Substitutions in an antibody Fv directed at the ALOX15 PLAT domain

The starting design was a 223-residue antibody Fv, modelled against a loop-rich face of the PLAT domain of polyunsaturated fatty acid lipoxygenase ALOX15 from Pongo abelii. All structures and binding changes described here were computed, with nothing measured in the lab.

Target sequence: GLYRIRVSTGASLYAGSNNQVQLWLVGQHGEAALGTRLWPARGKETELKVEVPEYLGPLLFVKLRKRHLLTDDAWFCNWISVQGPGAGDEVRFPCYRWVEGNGVLSLPEGTGR

Starting design: VH: QVQLQESGPGLVKPSETLSLTCTVSGFSGSKYYDHWVRQAPGKGLEWLGVIDDKKDPSYNTPFTSRLTISVDTSKNQFSLKLSSVTAADTAVYYCARVKPLKGDHWGQGTLVTVSS VL: EIVLTQSPDFQSVTPKEKVTITCRASQSVGNDLHWYQQKPDQSPKLLIKHASILDSGIPSRFSGSGSGTDFTLTINSLEAEDAATYYCQQTGTDEVTFGQGTKLEIK

A model of the two together, with the target as the first chain:
Amino acid sequence: GLYRIRVSTGASLYAGSNNQVQLWLVGQHGEAALGTRLWPARGKETELKVEVPEYLGPLLFVKLRKRHLLTDDAWFCNWISVQGPGAGDEVRFPCYRWVEGNGVLSLPEGTGR
Amino acid sequence: QVQLQESGPGLVKPSETLSLTCTVSGFSGSKYYDHWVRQAPGKGLEWLGVIDDKKDPSYNTPFTSRLTISVDTSKNQFSLKLSSVTAADTAVYYCARVKPLKGDHWGQGTLVTVSS
Amino acid sequence: EIVLTQSPDFQSVTPKEKVTITCRASQSVGNDLHWYQQKPDQSPKLLIKHASILDSGIPSRFSGSGSGTDFTLTINSLEAEDAATYYCQQTGTDEVTFGQGTKLEIK
């Protein structure tokens, strides 16, 4: 089904990034790497609409990885939100930290336990 | 070794334009922020503005009508123009380059005196 | 504009003692608060970035803490070379501001 994803970048002076961000959706029944990458811009929400053929079930985590071709930089990510297929509720994954390097960061759901 | 050096006239007449250039050497990298900061004698630090490597500036609000910051990436230089100066613009002017989370580098500062 | 108010404005201190300087922001700056040291006739020197991260080469006696509106710079065992003026700086918006400064002198 079609997923709607919003990525919020901090509004502070240095918050944006010249790097790409790769995302994964992790649900109870599966994990999908999203084919579309995004370029986080200061003070903006970047929206993606991505077709995910697998059934993932309820989402548990979002994974992200910041990637650079030449030079790593710092990105301040507020949160990522995901709305699944249909009229499903929007799930928010808080981050609120500086992202550096090329490691994978897992963001658990902020409203559940 | 990254070095920043301010250059320009040390004396400027009232109502004229203060013009300074910061030359950066020994720096490599893509994302950075170039700042101008001044300090009147015996006073604190006052931020004037910033320009990023994509030439997008932001200015301290009181200076928006008088201040222009520009970049010449081919010469690794950035510049300050402050128009319609008065004695209140007498200060040491610093340039600085910031790479977020990595640190910063400052010039040694240059005194500009506004006097008839 | 975000106003940064430092306390105290001035402090005369004895070597080896612990020094605490505070910076209060008029609205939240998250962790986008930095601390600078400036000695007479020198340019500012970055000490602490993003509230709590020591800049490279800065002695471990310096530390920073806080988030949002209330921030603290601590010098855990004052050395004679720490006599200087200290400024906080916020980059939580695209209009950067500095605190008014805190001058430390050695008794």

Binder residues carry a VH or VL label and are numbered sequentially along each chain; unlabelled residues are the target's. The Fv gathered around L13 and Y14. VH Y33, VH V98, VH P100 and VL T91 surrounded Y14, and VH H35 hydrogen-bonded to it, while L13 met VH Y33, VH V50 and the VL T91 backbone. Nearby, VH L101 lay against A74, W98 and E100. Salt bridges joined VH K102 to E100 and VL D94 to R42. Each mutant was made from, and compared with, the best design so far, called the parent sequence.

VH S30Q lengthened a CDR-H1 serine that grazed T71. Against the target, the mutant was predicted to perform on par with the parent sequence. The glutamine reached L70 and made a backbone hydrogen bond to T71, but these contacts apparently added little, and it was not kept.

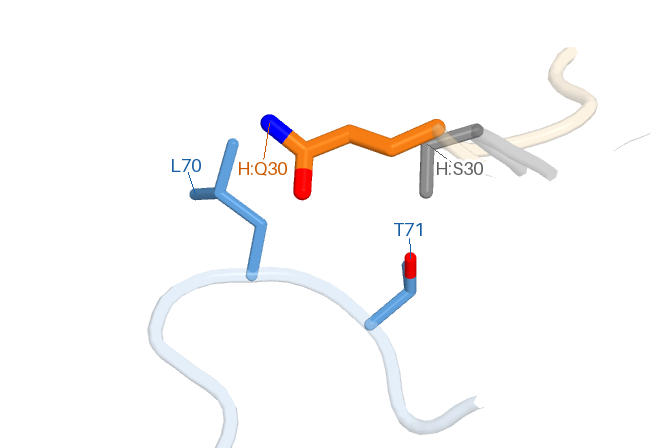
VH S30Q beside target L70 and T71, with the old side chain in gray, the new one in orange and target residues in blue. Throughout, dashed lines are the polar contacts of just the one model drawn; the text counts only contacts that most of the models share.

VH L101S put a small polar residue in place of the CDR-H3 leucine covering A74, W98 and E100. It was computed to be affinity-reducing and was dropped. The mutant could not be placed reliably on the target, perhaps because serine is too short to cover that patch.

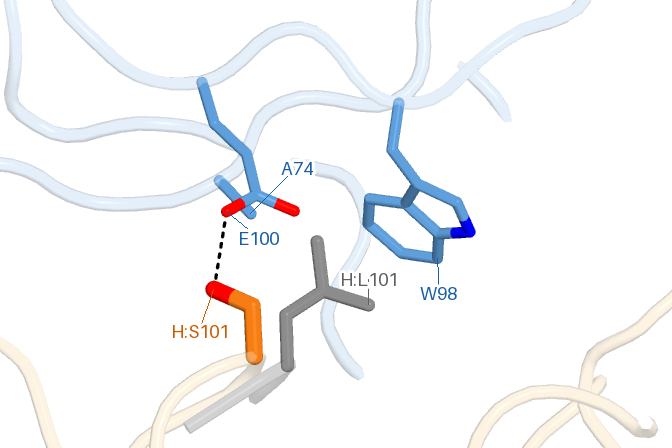
VH L101S with target A74, W98 and E100.

VL D94T removed the CDR-L3 charge that paired with R42. In this binder, it boosted predicted binding, and the mutant became the parent sequence. Threonine rested against both L13 and R42, suggesting that nonpolar contact here could more than replace the salt bridge.

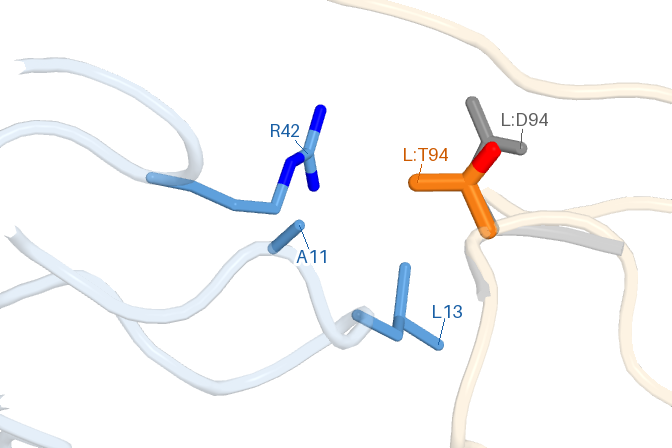
VL D94T with target A11, L13 and R42.

VL T94V swapped the hydroxyl of that threonine, beside L13 and R42, for a methyl group. It was neutral for modelled binding, so threonine stayed. Valine touched the same residues, which implied that the shared branched shape mattered more than the hydroxyl.

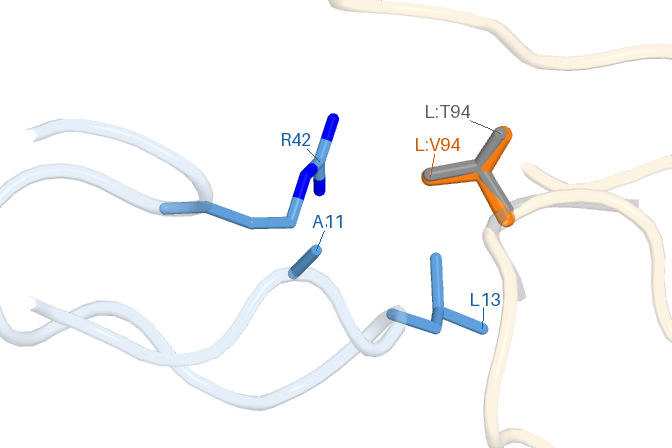
VL T94V with target A11, L13 and R42.

VH G29E, VH L101M and VL N31G came together. The glycine had brushed T71, the leucine had covered A74, W98 and E100, and the asparagine had skimmed W98. The mutant was predicted to match the parent sequence and was not adopted. Methionine held the leucine's contacts, while elsewhere VH K99 gained a hydrogen bond to the D72 backbone and VH K102 lost its bridge to E100. Gains and losses may have cancelled.

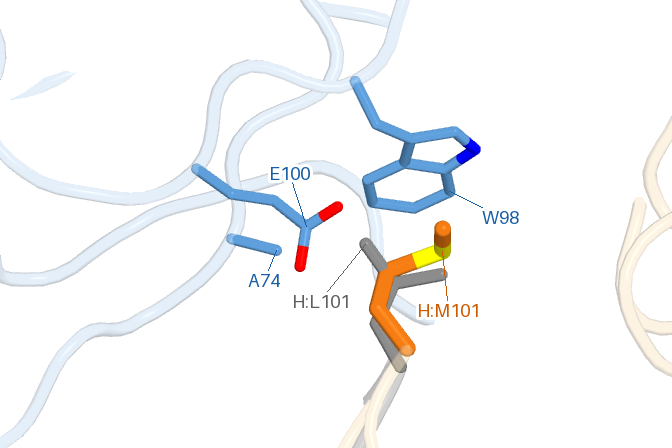
VH L101M with target A74, W98 and E100.

VH K54D reversed the charge of a CDR-H2 lysine in light contact with N18. The prediction classed it as affinity-reducing, and lysine stayed. The shorter aspartate found no lasting partner, so lost reach or the added negative charge may have been responsible.

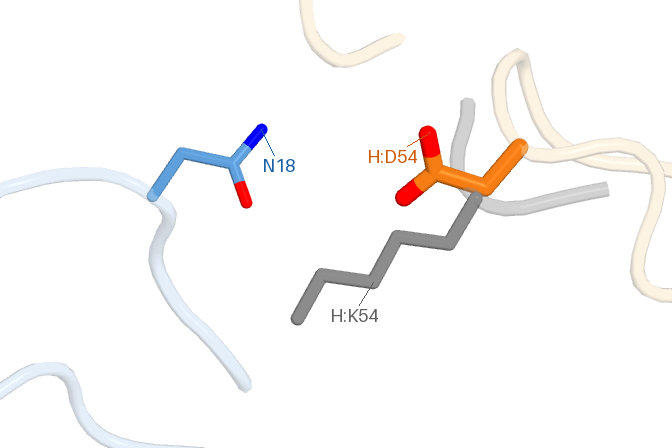
VH K54D with target N18.

VH L101M was next combined with VL D32N and VL G92A. The leucine had sat on the W98 patch, the aspartate had hydrogen-bonded to S12, and the glycine had just reached S12. Together they left predicted binding about the same and were not kept. Methionine and asparagine preserved the old contacts. VH Y33 gained a hydrogen bond to the L13 backbone, possibly offset by VH V50 leaving L13 and VL T94 leaving R42.

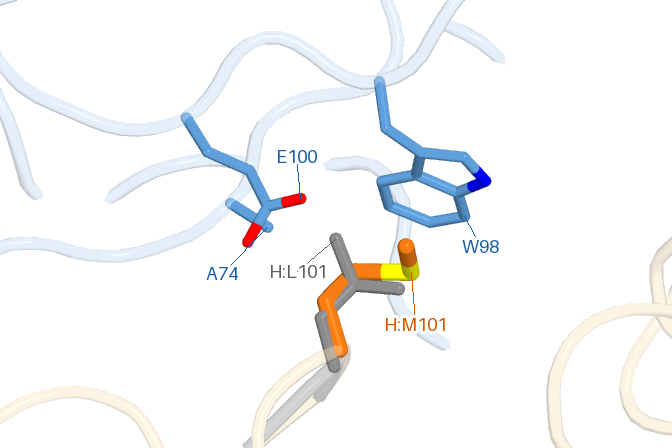
VH L101M beside target A74, W98 and E100.

VH Y33M, VH K54Q and VL N31V replaced a ring lying against Y14 and two residues at the fringes of N18 and W98, respectively. The set was strongly unfavorable for predicted binding and was discarded. No dependable bound structure emerged. Loss of the ring was a plausible cause, though the three effects could not be separated.

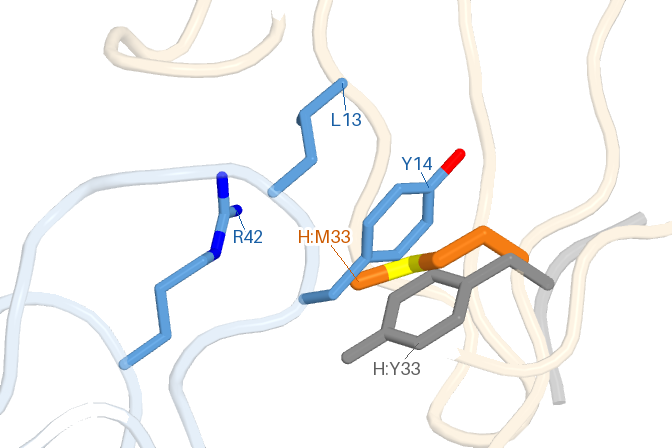
VH Y33M with target L13, Y14 and R42.

VH K99F, VH L101K and VL T94D changed a lysine grazing D72, the leucine on the W98 patch and the threonine against L13 and R42. The mutant was predicted to perform worse than the parent sequence, which was retained. VH K101 still met A74 and W98 and bridged to E100, but VH K102 lost its own bridge there. VL D94 paired with R42 and gave up L13, and VH F99 had no stable partner. The new charge pairs seemed only to displace existing contacts.

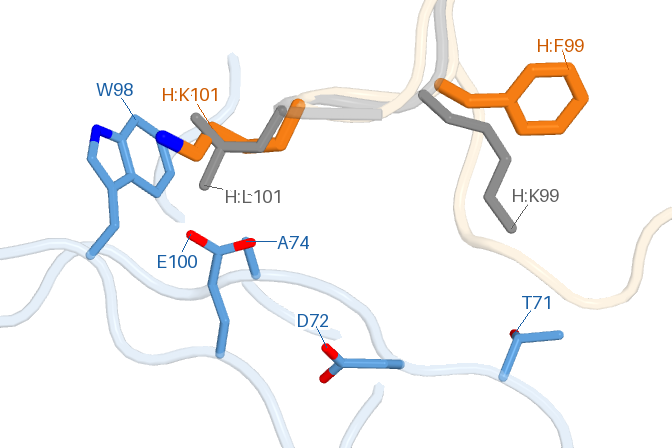
VH L101K and VH K99F with target T71, D72, A74, W98 and E100.

VL N31F, VL D32K and VL G92Q enlarged three residues: the first had skimmed W98, the second had hydrogen-bonded to S12, and the third had brushed S12. The combination was computed to be sharply affinity-reducing and was dropped. Its position on the target was uncertain, leaving crowding and charge reversal as untested explanations.

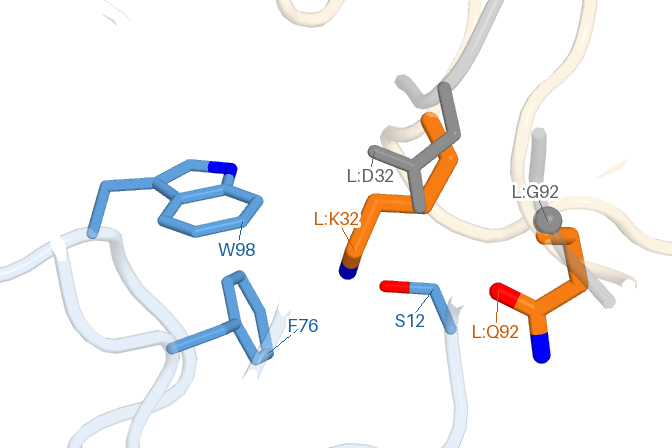
VL D32K and VL G92Q with target S12, F76 and W98.

VL T91V altered the CDR-L3 threonine that lay against Y14 and shared a backbone hydrogen bond with L13. In this binder, it reduced predicted binding, so threonine was retained. Valine kept both interactions, and the contacts did not explain the loss.

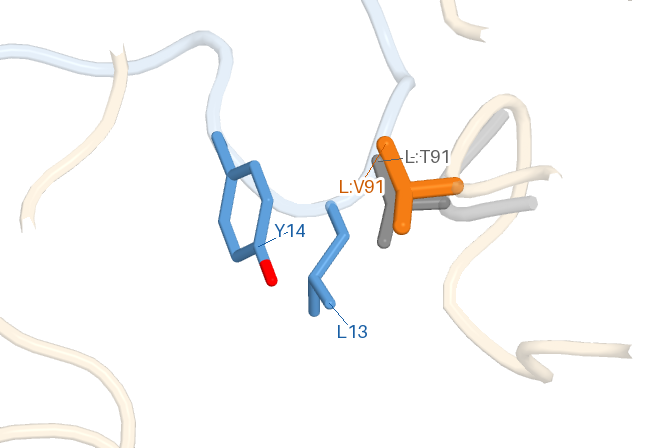
VL T91V with target L13 and Y14.

VH V98Y placed a large ring where a CDR-H3 valine met Y14. It was probably unfavorable for modelled binding and was not kept. Tyrosine still touched Y14, but VH L101 lost contact with E100, hinting that the bulk shifted the loop.

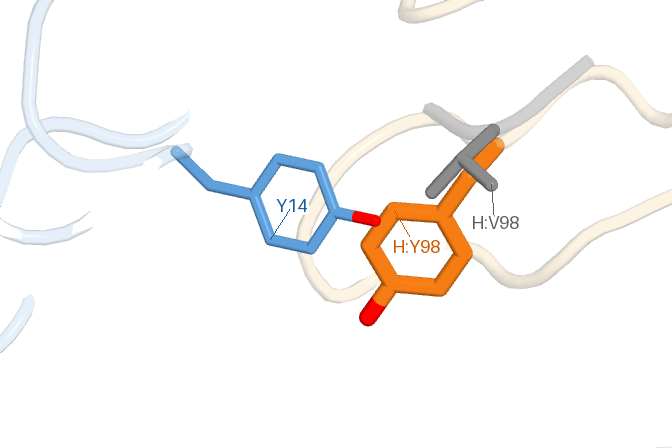
VH V98Y with target Y14.

VH L101M was then made alone, at the leucine covering A74, W98 and E100. The mutant was predicted to perform slightly better and became the parent sequence. Methionine touched the same residues, and its longer, flexible side chain may have fitted them a little more closely.

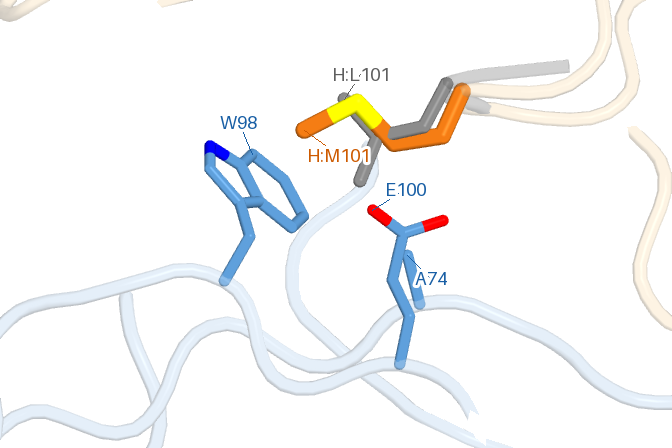
VH L101M against target A74, W98 and E100.

VH K99Y, VH G103S and VL D32N replaced a lysine now grazing T71, a glycine with no regular target contact and the aspartate bonded to S12. The set was computed to be slightly affinity-enhancing, and all three were carried forward. Neither new VH residue engaged the target steadily, and VL N32 only brushed S12 and W98. However, VH S30 and VH Y33 gained hydrogen bonds to the backbones of D72 and L13, respectively, so the benefit may have been indirect.

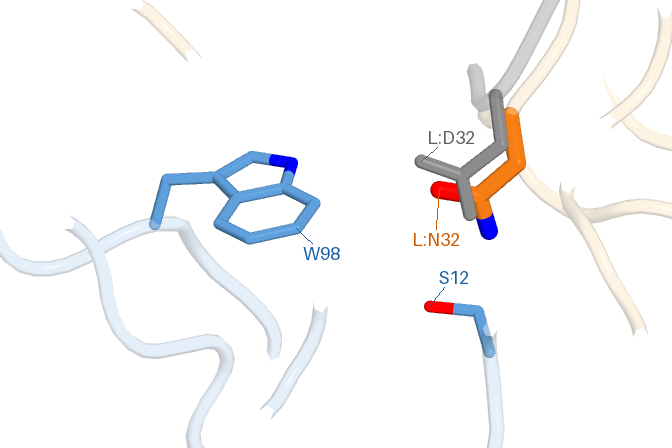
VL D32N with target S12 and W98.

VH Y33N shrank the CDR-H1 tyrosine that lay across L13 and Y14 and bonded to the L13 backbone. It greatly reduced predicted binding and was rejected. Asparagine still met Y14 but lost L13, and neighboring CDR-H1 contacts with G16, T71 and D72 disappeared. The ring probably both covered the target's nonpolar side chains and braced its own loop.

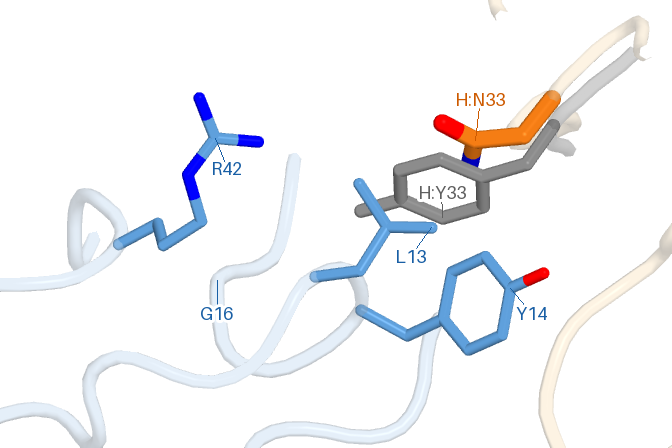
VH Y33N with target L13, Y14, G16 and R42.

VH K31L, VH H35T and VL T94M changed the lysine spanning G16, S17, N18 and D73, the histidine bonded to Y14, and the threonine against L13 and R42. They were highly unfavorable for computed binding and were not kept. No trustworthy complex was obtained. Disturbing three contact sites at once may have been too much, but no single substitution could be blamed.

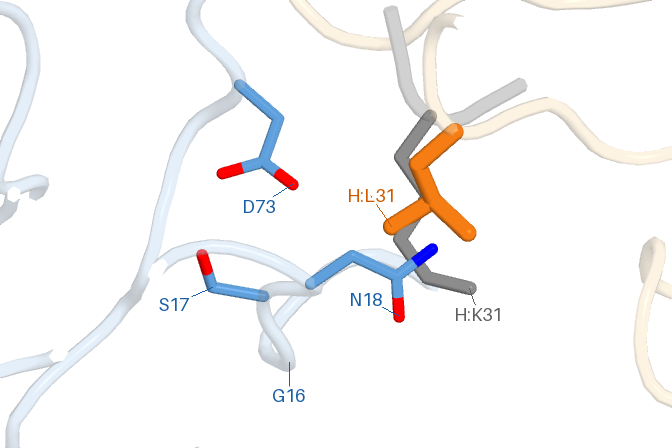
VH K31L with target G16, S17, N18 and D73.

VH Y33F, VL H34F and VL G92Y altered the tyrosine on L13 and Y14, a histidine at the edge of Y14 and a glycine skimming A11 and S12. The mutant was predicted to perform on par with the parent sequence, which stayed. VH F33 lost the hydrogen bond to L13 but still covered L13 and Y14, and VL F34 closed against Y14. The ring thus seemed more important than its hydroxyl, although the other substitutions may have compensated.

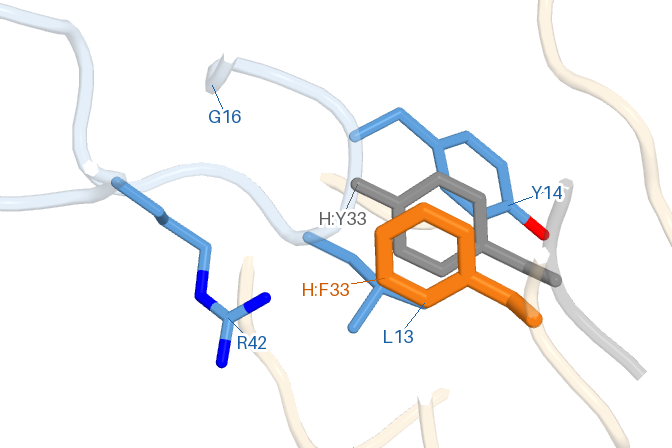
VH Y33F with target L13, Y14, G16 and R42.

VH D56K reversed a CDR-H2 charge paired with R42, while VH M101L and VL T94D restored the starting residues on the W98 patch and beside L13 and R42. Together they did not appreciably alter predicted binding and were not adopted. VH K56 sat near the like-charged R42, VL D94 bridged to R42, and leucine kept the methionine's contacts. One salt bridge may have stood in for the other, but the contacts did not fully explain why undoing two earlier gains cost so little.

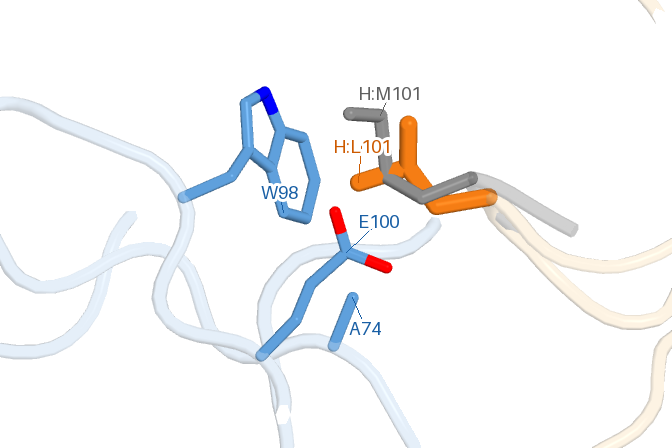
VH M101L with target A74, W98 and E100.

The best design overall carried VH K99Y, VH L101M, VH G103S, VL D32N and VL D94T. It was predicted to bind far better than the starting design, with moderate confidence in the modelled interface.

Final design: VH: QVQLQESGPGLVKPSETLSLTCTVSGFSGSKYYDHWVRQAPGKGLEWLGVIDDKKDPSYNTPFTSRLTISVDTSKNQFSLKLSSVTAADTAVYYCARVYPMKSDHWGQGTLVTVSS VL: EIVLTQSPDFQSVTPKEKVTITCRASQSVGNNLHWYQQKPDQSPKLLIKHASILDSGIPSRFSGSGSGTDFTLTINSLEAEDAATYYCQQTGTTEVTFGQGTKLEIK

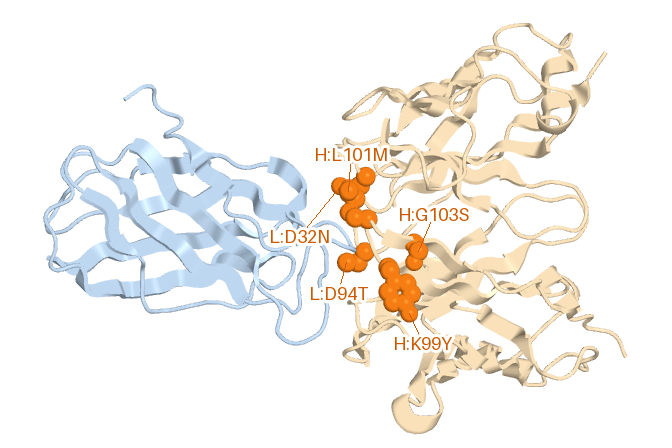
The whole final complex, with the target in pale blue, the binder in pale orange and side chains that differ from the start as orange spheres.

Overall, the predictions favored a binder that enclosed target L13 and Y14, using an aromatic ring at VH 33, threonine at VL 91 and probably a compact residue at VH 98, with VH H35 retained as a hydrogen-bonding partner. At VL 94 they favored threonine or valine, small branched side chains that touched both L13 and R42. The patch of A74, W98 and E100 suited a sizeable nonpolar residue at VH 101, with methionine slightly ahead of leucine. They disfavored small polar residues at VH 33 or VH 101, aspartate at VH 54 and valine at VL 91. Also to be avoided, on these predictions, were the combinations that enlarged VL 31, 32 and 92 together or replaced VH K31 and VH H35 along with VL T94. An added hydrogen bond or salt bridge was not by itself a reliable sign of better predicted binding.